Tuning a minibinder against a Streptomyces transcriptional activator domain

The starting design is an 88-residue helical minibinder that lays its first helix against the target, a bacterial transcriptional activator domain-containing protein from Streptomyces.

Target sequence: MPYLYYAVHKYPLRERFVWLLMLALYRSDRGNEALTVYADHRSRVVRELGAEPGQALRALQGRLLLQDPQLMVLSTLRQDSGAAGGPPTPFPESPLARQSPLR

Starting design: SPISPLRAFVYALMAIKAGDEEDFRYYLERYGEAFNRLSRSDRESIIEFARRLFEEEEAEAFEREFRRALRERSVREFLRRFWRRVNR

Structure prediction before any mutation:
């Protein structure tokens, strides 16, 4: 998860990173933070591009609002199809520093 | 002090996905030799991260070729090939 915050900060218009961050937050019982991430992204896309977020993000936001339990176990998501049904490997530590996670 | 090889690898993969050639070259040049000496647990963490980051076919190619590159101590050359595969 820390790397996903870094990725969204570094590449704020790359919606794949926003999507992954929102899902990771929801799976960590941080759904309100996931909705905040979406809202911040939408504000940026409207301001900078005059557009709405893409369909994948809009669909995810809707499912978060409904607290869709399939998001916890949905192996049909692209990256999950290769994970043999397990939860994803935890992301390395702390997004706020360029410090080594090996320390 | 430098960031860990694991973190540098993750940043290099994010740069590949984003098409950020400048950052990719930065992490590859500065940390590329250390990529040949990743711990077993770090290797598995990288493979799992790649499965989440890339399309299924790209992630499968990543895993197969990364494991080969580790055996051959050629991870830097592998990452250059993988960059071209993803970003043409």
């Amino acid at each position: 998860m820390p790397y996903l915050y870094y990725a969204v900060h570094k590449y704020p218009l790359r919606e794949r990173f926003v999507w992954l961050l929102m899902l990771a937050l929801y799976r960590s019982d941080r759904g309100n933070e996931a909705l905040t991430v979406y809202a911040d992204h939408r504000s940026r896309v409207v301001r900078e591009l005059g557009a709405e977020p893409g369909q994948a993000l809009r669909a995810l936001q809707g499912r978060l609002l409904l607290q869709d339990p399939q998001l916890m176990v949905l192996s049909t998501l692209r990256q999950d199809s290769g994970a043999a049904g397990g939860p994803p490997t935890p992301f390395p530590e702390s997004p706020l520093a360029r410090q080594s996670p090996l320390r | 002090s430098p960031i860990s090889p694991l973190r540098a690898f993750v940043y290099a993969l994010m740069a590949i996905k984003a098409g950020d050639e400048e950052d990719f070259r930065y992490y590859l040049e500065r940390y590329g030799e250390a990529f040949n000496r990743l711990s077993r647990s770090d290797r598995e963490s990288i493979i799992e991260f790649a499965r989440r980051l890339f399309e299924e076919e790209e992630a499968e190619a990543f895993e197969r070729e990364f494991r080969r590159a580790l055996r051959e101590r050629s991870v830097r050359e592998f990452l250059r090939r993988f960059w071209r595969r993803v970003n043409r």

The binder's first helix covers the target's Tyr3, Tyr6, Ala7, Tyr11 and Phe17. Just beyond it, binder Asp20 hydrogen-bonds to target Tyr11, and binder Asp23 forms a salt bridge with target Lys10. The third helix and following loop reach the target's Arg16 and Arg78. All structures and effects on binding here are a model's predictions, not measurements.

Each variant adds mutations to the best binder so far, called the template, and is compared with it.

We begin with valine 10 to isoleucine and methionine 14 to isoleucine. Both old residues touch target Tyr3, and the methionine also meets Tyr6, Ala7 and Phe17. The variant is predicted to be a far stronger binder and becomes the template. The pose shifts, the isoleucines keep those contacts, and Ile14 adds target Tyr11. Branched hydrophobic side chains may fit this aromatic surface more snugly, though neither mutation can be credited alone.

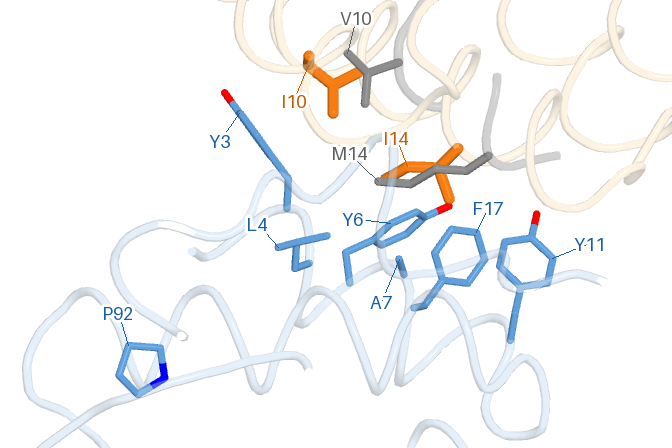
Isoleucines 10 and 14 near target Tyr3, Tyr6, Tyr11 and Phe17, with old side chains gray, new ones orange and target residues blue. Throughout, dashed lines are the polar contacts of just the one model drawn; a bond that most other predictions lack is treated as absent in the text.

Phenylalanine 49 to lysine changes a third-helix residue that rests on target Tyr3 and Leu4. Predicted binding is far worse. The binder adopts a different pose, with the lysine against target Leu66. A charged side chain probably cannot replace the ring on that hydrophobic patch.

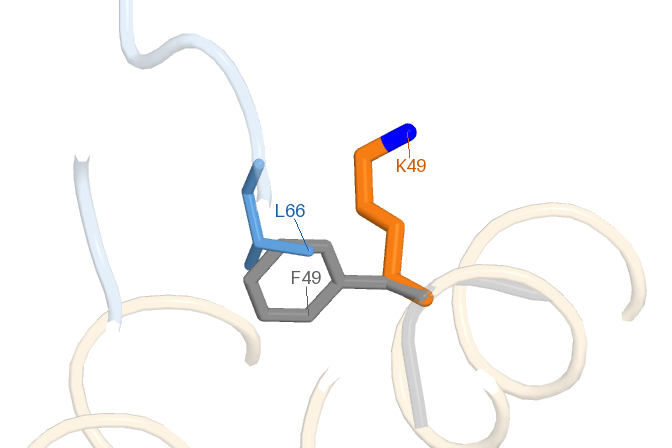
Phenylalanine 49 to lysine with target Leu66, the old binder overlaid on the new pose.

Glutamate 56 to proline alters a fourth-helix residue with no consistent target contact. The mutation is predicted to be neutral, so the template stays. The proline touches target Leu77 while binder Lys17 loses touch with target Arg16, perhaps an even trade.

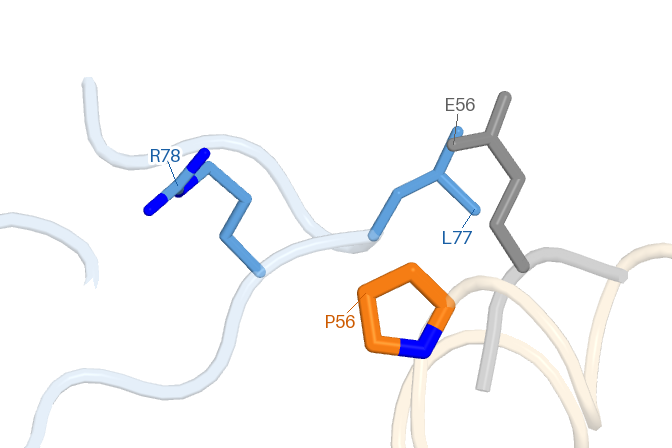
Glutamate 56 to proline beside target Leu77 and Arg78.

Lysine 17 to glutamate reverses a first-helix charge that lies against target Phe17 and the likewise positive Arg16. Recognition is expected to improve, and this becomes the template. In a shifted pose, the glutamate keeps the packing, forms a salt bridge with Arg16 and makes a backbone hydrogen bond with target Arg14. Binder Leu53 and Glu56 also gain contacts with target Arg16 and Arg78, respectively. Turning repulsion into attraction is the likely reason.

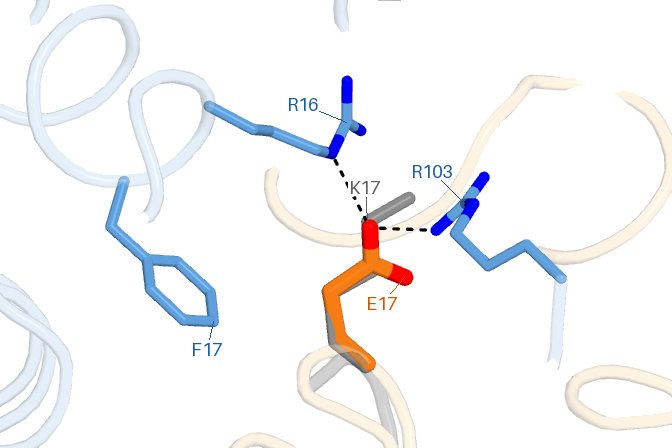
Lysine 17 to glutamate with target Arg16 and Phe17, the old binder overlaid on the new pose.

Alanine 15 to valine comes paired with alanine 18 to phenylalanine. The first alanine grazes target Tyr11, while the second nestles against Tyr11 and Phe17 and makes a backbone hydrogen bond with Arg14. The target is predicted to find this a far looser partner. The model cannot place it reliably. Crowding is plausible, but either mutation could be responsible.

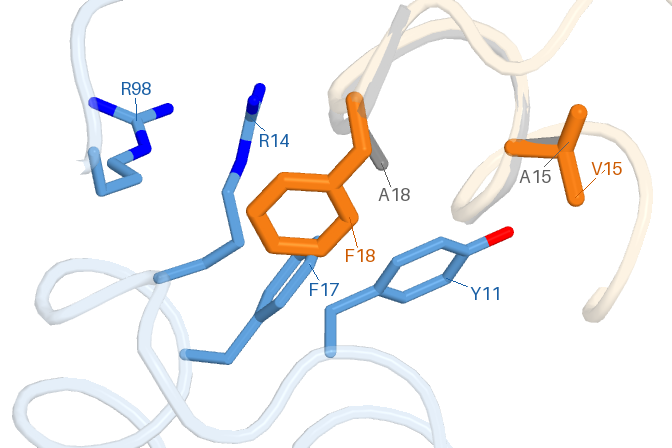
Valine 15 and phenylalanine 18 overlaid on the template's pose, near target Tyr11, Arg14 and Phe17.

Next come arginine 52 to glutamate and glutamate 55 to aspartate. The arginine brushes target Leu4, Arg16, Leu20 and Ala24, and the loop glutamate brushes Arg16 and Pro88. This is probably an equally good binder, and the template stands. Glu52 remains marginal, Asp55 meets target Pro90, and binder Ile14 loses target Tyr3. Neither new acid finds a salt bridge, which may explain the indifference.

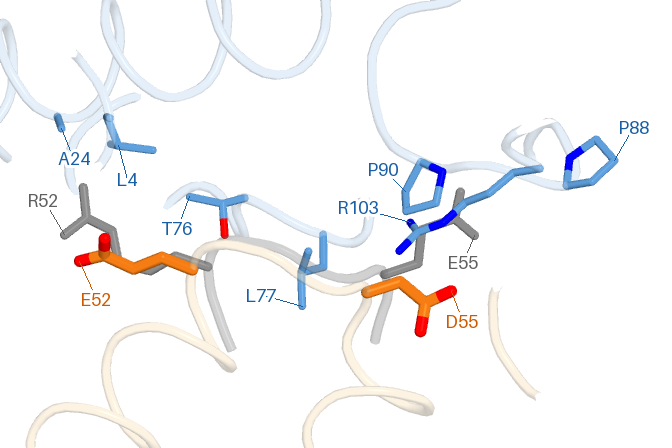
Arginine 52 to glutamate and glutamate 55 to aspartate, near target Leu4, Ala24 and Pro90.

Glutamate 55 to aspartate returns with glutamate 77 to arginine, a fifth-helix position with no lasting target contact. Predicted binding is essentially unaffected. The new arginine stays out of the interface, and Asp55 leans on target Leu77. Target Arg78 gains a salt bridge with binder Glu17 but loses binder Glu56, changes that may cancel.

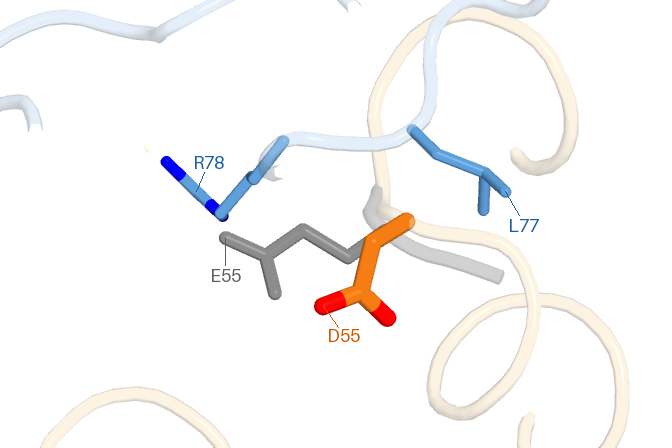
Glutamate 55 to aspartate with target Leu77 and Arg78, the old binder overlaid on the new pose.

Glutamate 56 to proline is tried on the current template, where the glutamate lies against target Arg78. It is predicted to be neutral here too. The proline makes no regular contact, suggesting that the glutamate's was worth little.

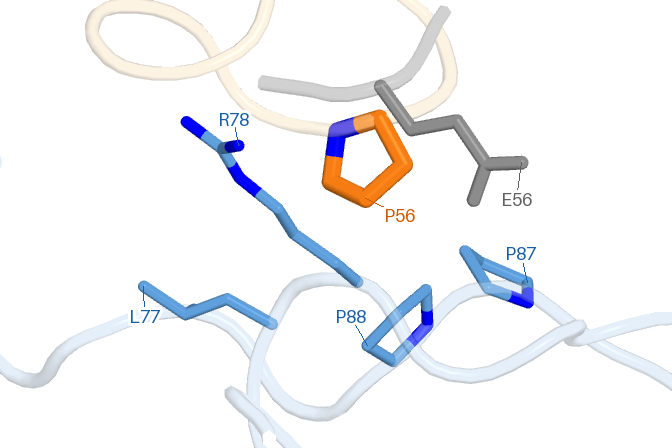
Glutamate 56 to proline near target Leu77, Arg78 and Pro88.

Glutamate 55 to isoleucine and glutamate 56 to aspartate change both the light touch on target Arg16 and Pro88 and the contact with Arg78. Recognition is expected to continue much as before. The pose shifts, Ile55 finds target Pro92, and Asp56 has no steady partner. Binder Arg52 gains a backbone hydrogen bond with target Arg16, while binder Glu17 loses its salt bridge there, so gains may offset losses.

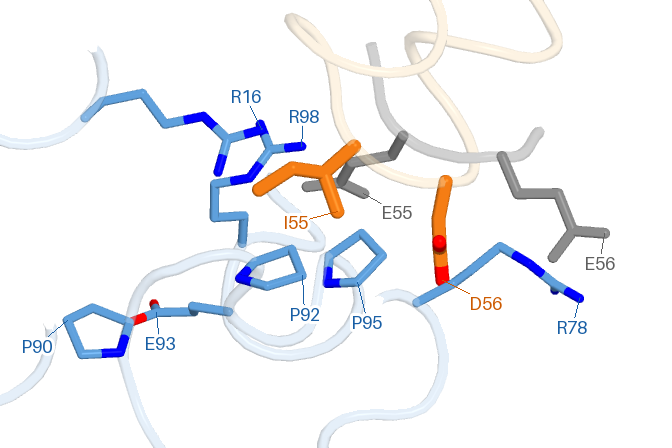
Glutamate 55 to isoleucine and glutamate 56 to aspartate, near target Arg16, Arg78 and Pro92.

Glutamate 17 to valine replaces the salt-bridge partner of target Arg16, and phenylalanine 54 to alanine trims a loop residue that only skims that arginine. The target is predicted to find this a looser partner. In a shifted pose, Val17 touches target Arg16, Phe17 and Pro90 but makes neither the salt bridge nor the hydrogen bond with Arg14. Ala54 meets target Phe91, and binder Leu53 leaves target Phe17. The missing charge is a reasonable suspect, though the missing ring may matter too.

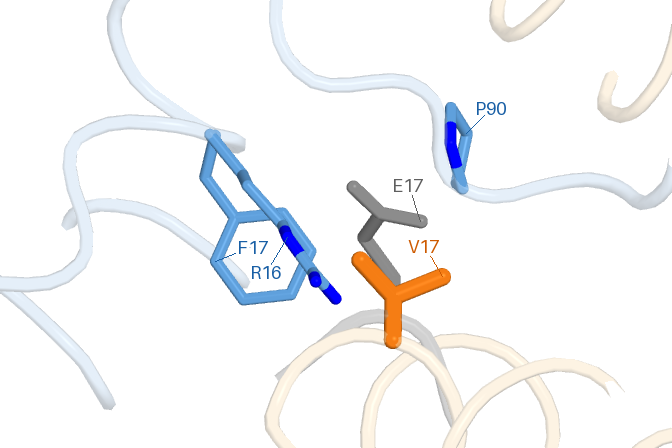
Glutamate 17 to valine with target Arg16, Phe17 and Pro90, the old binder overlaid on the new pose.

Aspartate 23 to tyrosine and phenylalanine 49 to leucine alter the residues that pair with target Lys10 and cover target Tyr3 and Leu4. The variant is predicted to be a far weaker binder. The pose shifts, Tyr23 trades the salt bridge for a hydrogen bond and packing with Lys10, and Leu49 reaches only Tyr3. Weaker charge pairing and thinner hydrophobic cover could each contribute.

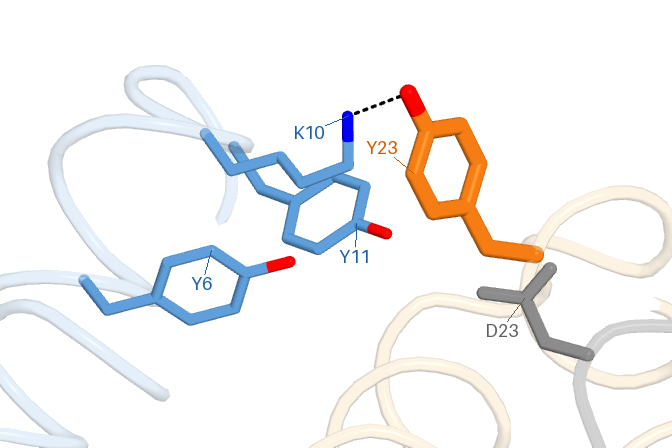
Aspartate 23 to tyrosine near target Tyr6, Lys10 and Tyr11.

Glutamate 55 to aspartate now comes alone, shortening the side chain that brushes target Arg16 and Pro88. Predicted binding is about the same. The pose shifts and Asp55 settles against target Leu77 and Arg78. Binder Glu17 and Glu58 gain salt bridges with Arg78, and binder Arg52 a backbone hydrogen bond with target Thr76, while binder Glu56 loses Arg78. The contacts do not explain the absence of a gain.

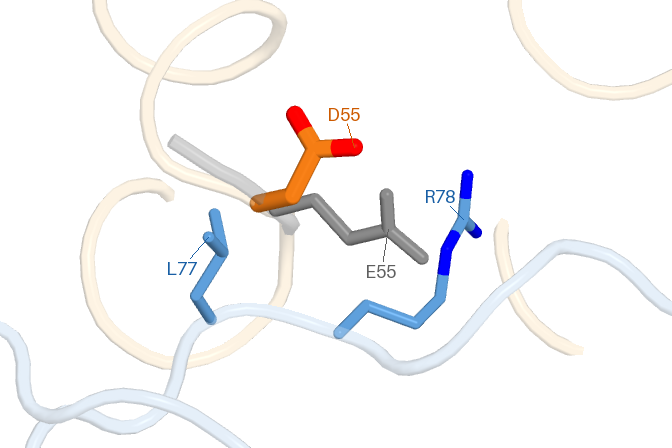
Glutamate 55 to aspartate with target Leu77 and Arg78, the old binder overlaid on the new pose.

Arginine 52 to glutamate, also alone, reverses the charge that hovers near target Leu4, Arg16, Leu20 and Ala24. It is predicted to be neutral. The glutamate just grazes Leu20, and binder Ile14 and Glu56 lose target Tyr3 and Arg78, respectively. This side chain seems too peripheral for its charge to matter.

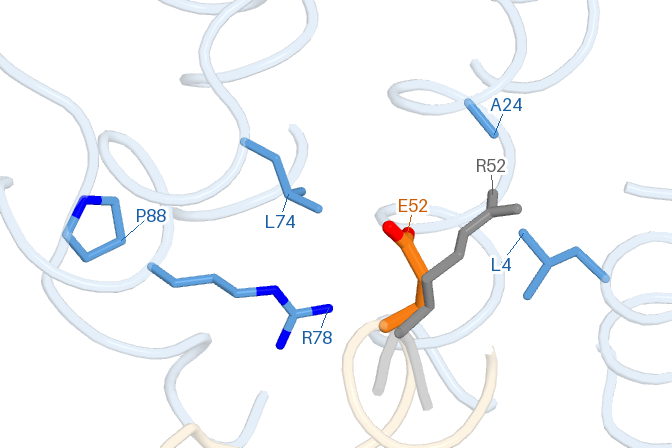
Arginine 52 to glutamate near target Leu4, Ala24 and Arg78.

Glutamate 55 to aspartate and glutamate 56 to proline are then combined, replacing the residues that skim target Arg16 and Pro88 and rest on Arg78. Recognition is expected to improve, and the pair joins the template. In a shifted pose, both new residues lie against target Leu77. Asp55 forms a salt bridge with target Arg78 and hydrogen-bonds to its backbone, and binder Glu17 and Glu58 also pair with that arginine. Each mutation was neutral alone, so they appear to cooperate, perhaps because the rigid proline holds the short aspartate in position.

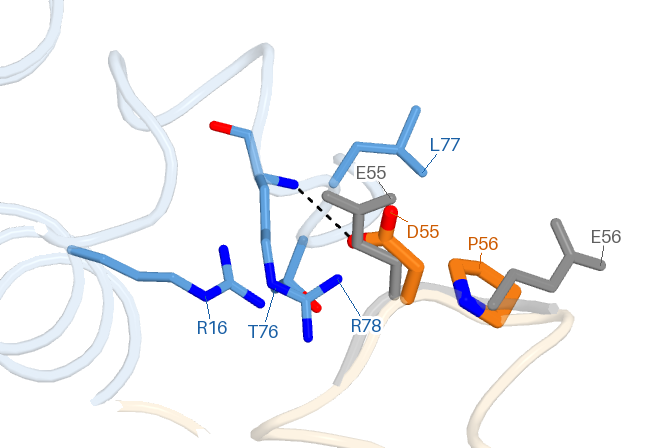
Aspartate 55 and proline 56 with target Thr76, Leu77 and Arg78, the old binder overlaid on the new pose.

Glutamate 17 to aspartate shortens the acid that now bridges target Arg16 and Arg78, and glutamate 58 to tyrosine replaces another partner of Arg78. The target is predicted to find this a looser partner. The pose shifts, Asp17 pairs with target Arg14 instead, and Tyr58 finds no stable contact. Binder Ala18 also loses its hydrogen bond with Arg14. Thinning the negative charge around Arg78 may be the cost, though the mutations cannot be separated.

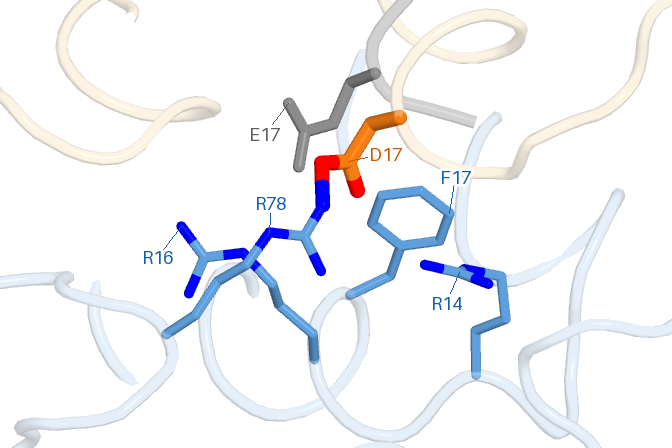
Glutamate 17 to aspartate among target Arg14, Arg16, Phe17 and Arg78.

Alanine 18 to valine enlarges the residue tucked against target Tyr11 and Phe17 and hydrogen-bonded to Arg14. The variant is predicted to be a far weaker binder. Valine touches those same residues, but the hydrogen bond disappears and the pose shifts. Binder Glu17 swaps target Arg16 for Arg14, and binder Leu53 loses its backbone hydrogen bond with Arg16. The space seems too tight for a branched side chain.

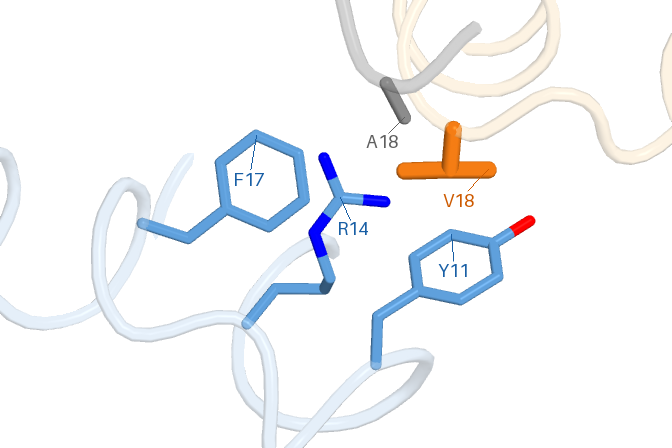
Alanine 18 to valine among target Tyr11, Arg14 and Phe17.

Aspartate 20 to tryptophan and aspartate 55 to isoleucine change two loop residues, one hydrogen-bonded to target Tyr11 and the other engaging Leu77 and Arg78. Predicted binding is far worse. No dependable pose emerges, so there are no new contacts to read. Losing either polar anchor might be responsible.

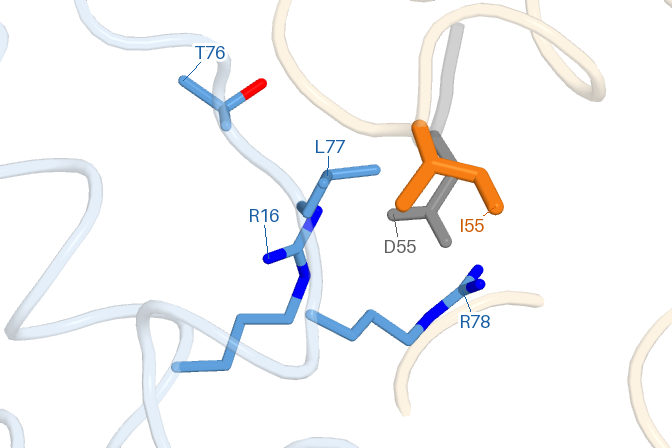
Aspartate 55 to isoleucine overlaid on the template's pose, near target Leu77 and Arg78.

Aspartate 20 to tryptophan by itself tests the hydrogen bond and packing with target Tyr11. It is predicted to be highly detrimental. Again the model cannot settle on a pose, so this mutation suffices for the loss, and the preceding variant says little about position 55. A bulky ring probably cannot fit or bond as the small acid does.

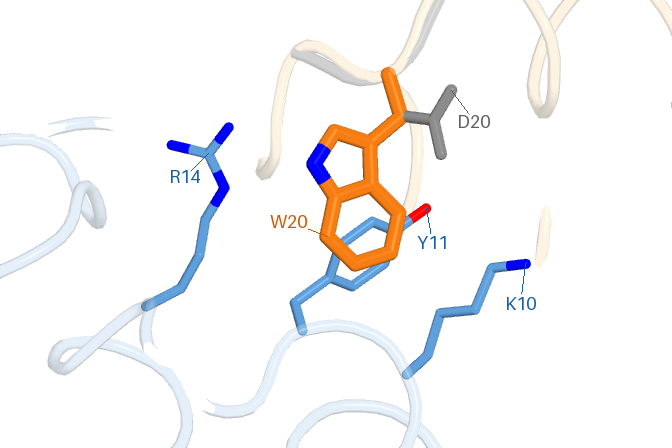
Aspartate 20 to tryptophan overlaid on the template's pose, near target Lys10, Tyr11 and Arg14.

Alanine 18 to proline revisits the spot beside target Tyr11, Arg14 and Phe17. Recognition is expected to deteriorate. Proline preserves the local packing and the backbone hydrogen bond, but binder Glu17 loses its salt bridge with target Arg16, and binder Asp55 loses its polar bonds to target Arg78. As with valine, extra bulk here may disturb the nearby charge pairs.

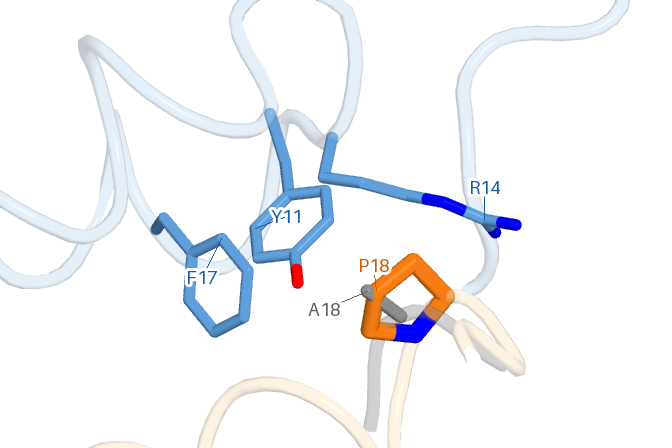
Alanine 18 to proline with target Tyr11, Arg14 and Phe17, the old binder overlaid on the new pose.

The best design overall carries valine 10 to isoleucine, methionine 14 to isoleucine, lysine 17 to glutamate, glutamate 55 to aspartate and glutamate 56 to proline. It is predicted to bind far better than the start, with a confidently modelled interface.

Final design: SPISPLRAFIYALIAIEAGDEEDFRYYLERYGEAFNRLSRSDRESIIEFARRLFDPEEAEAFEREFRRALRERSVREFLRRFWRRVNR

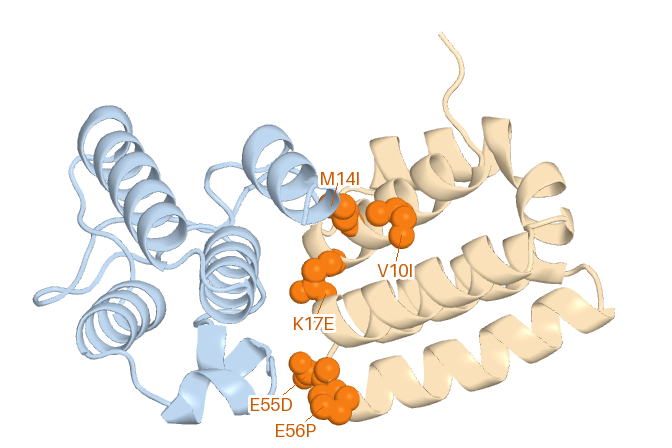
The final complex, with the target pale blue, the binder pale orange and side chains that differ from the start as orange spheres.

The predictions favor a binder that covers the target's aromatic surface and answers its positive charges with acids. The hydrophobic side rests on isoleucines at binder positions 10 and 14, phenylalanine at 49 against target Tyr3 and Leu4, and leucine at 53 against target Phe17. Position 18 does best as a small alanine, and position 20 as an aspartate bonded to target Tyr11.

On the charged side, they favor binder Glu17 between target Arg16 and Arg78, with Asp55 and Pro56 together at target Leu77 and Arg78. Binder Asp23 and Glu58 look worth keeping for their salt bridges, though neither was changed alone, while position 52 tolerates either charge. The things to avoid are a positive charge at 17, lysine at 49, anything bulkier than alanine at 18 and a large aromatic ring at 20.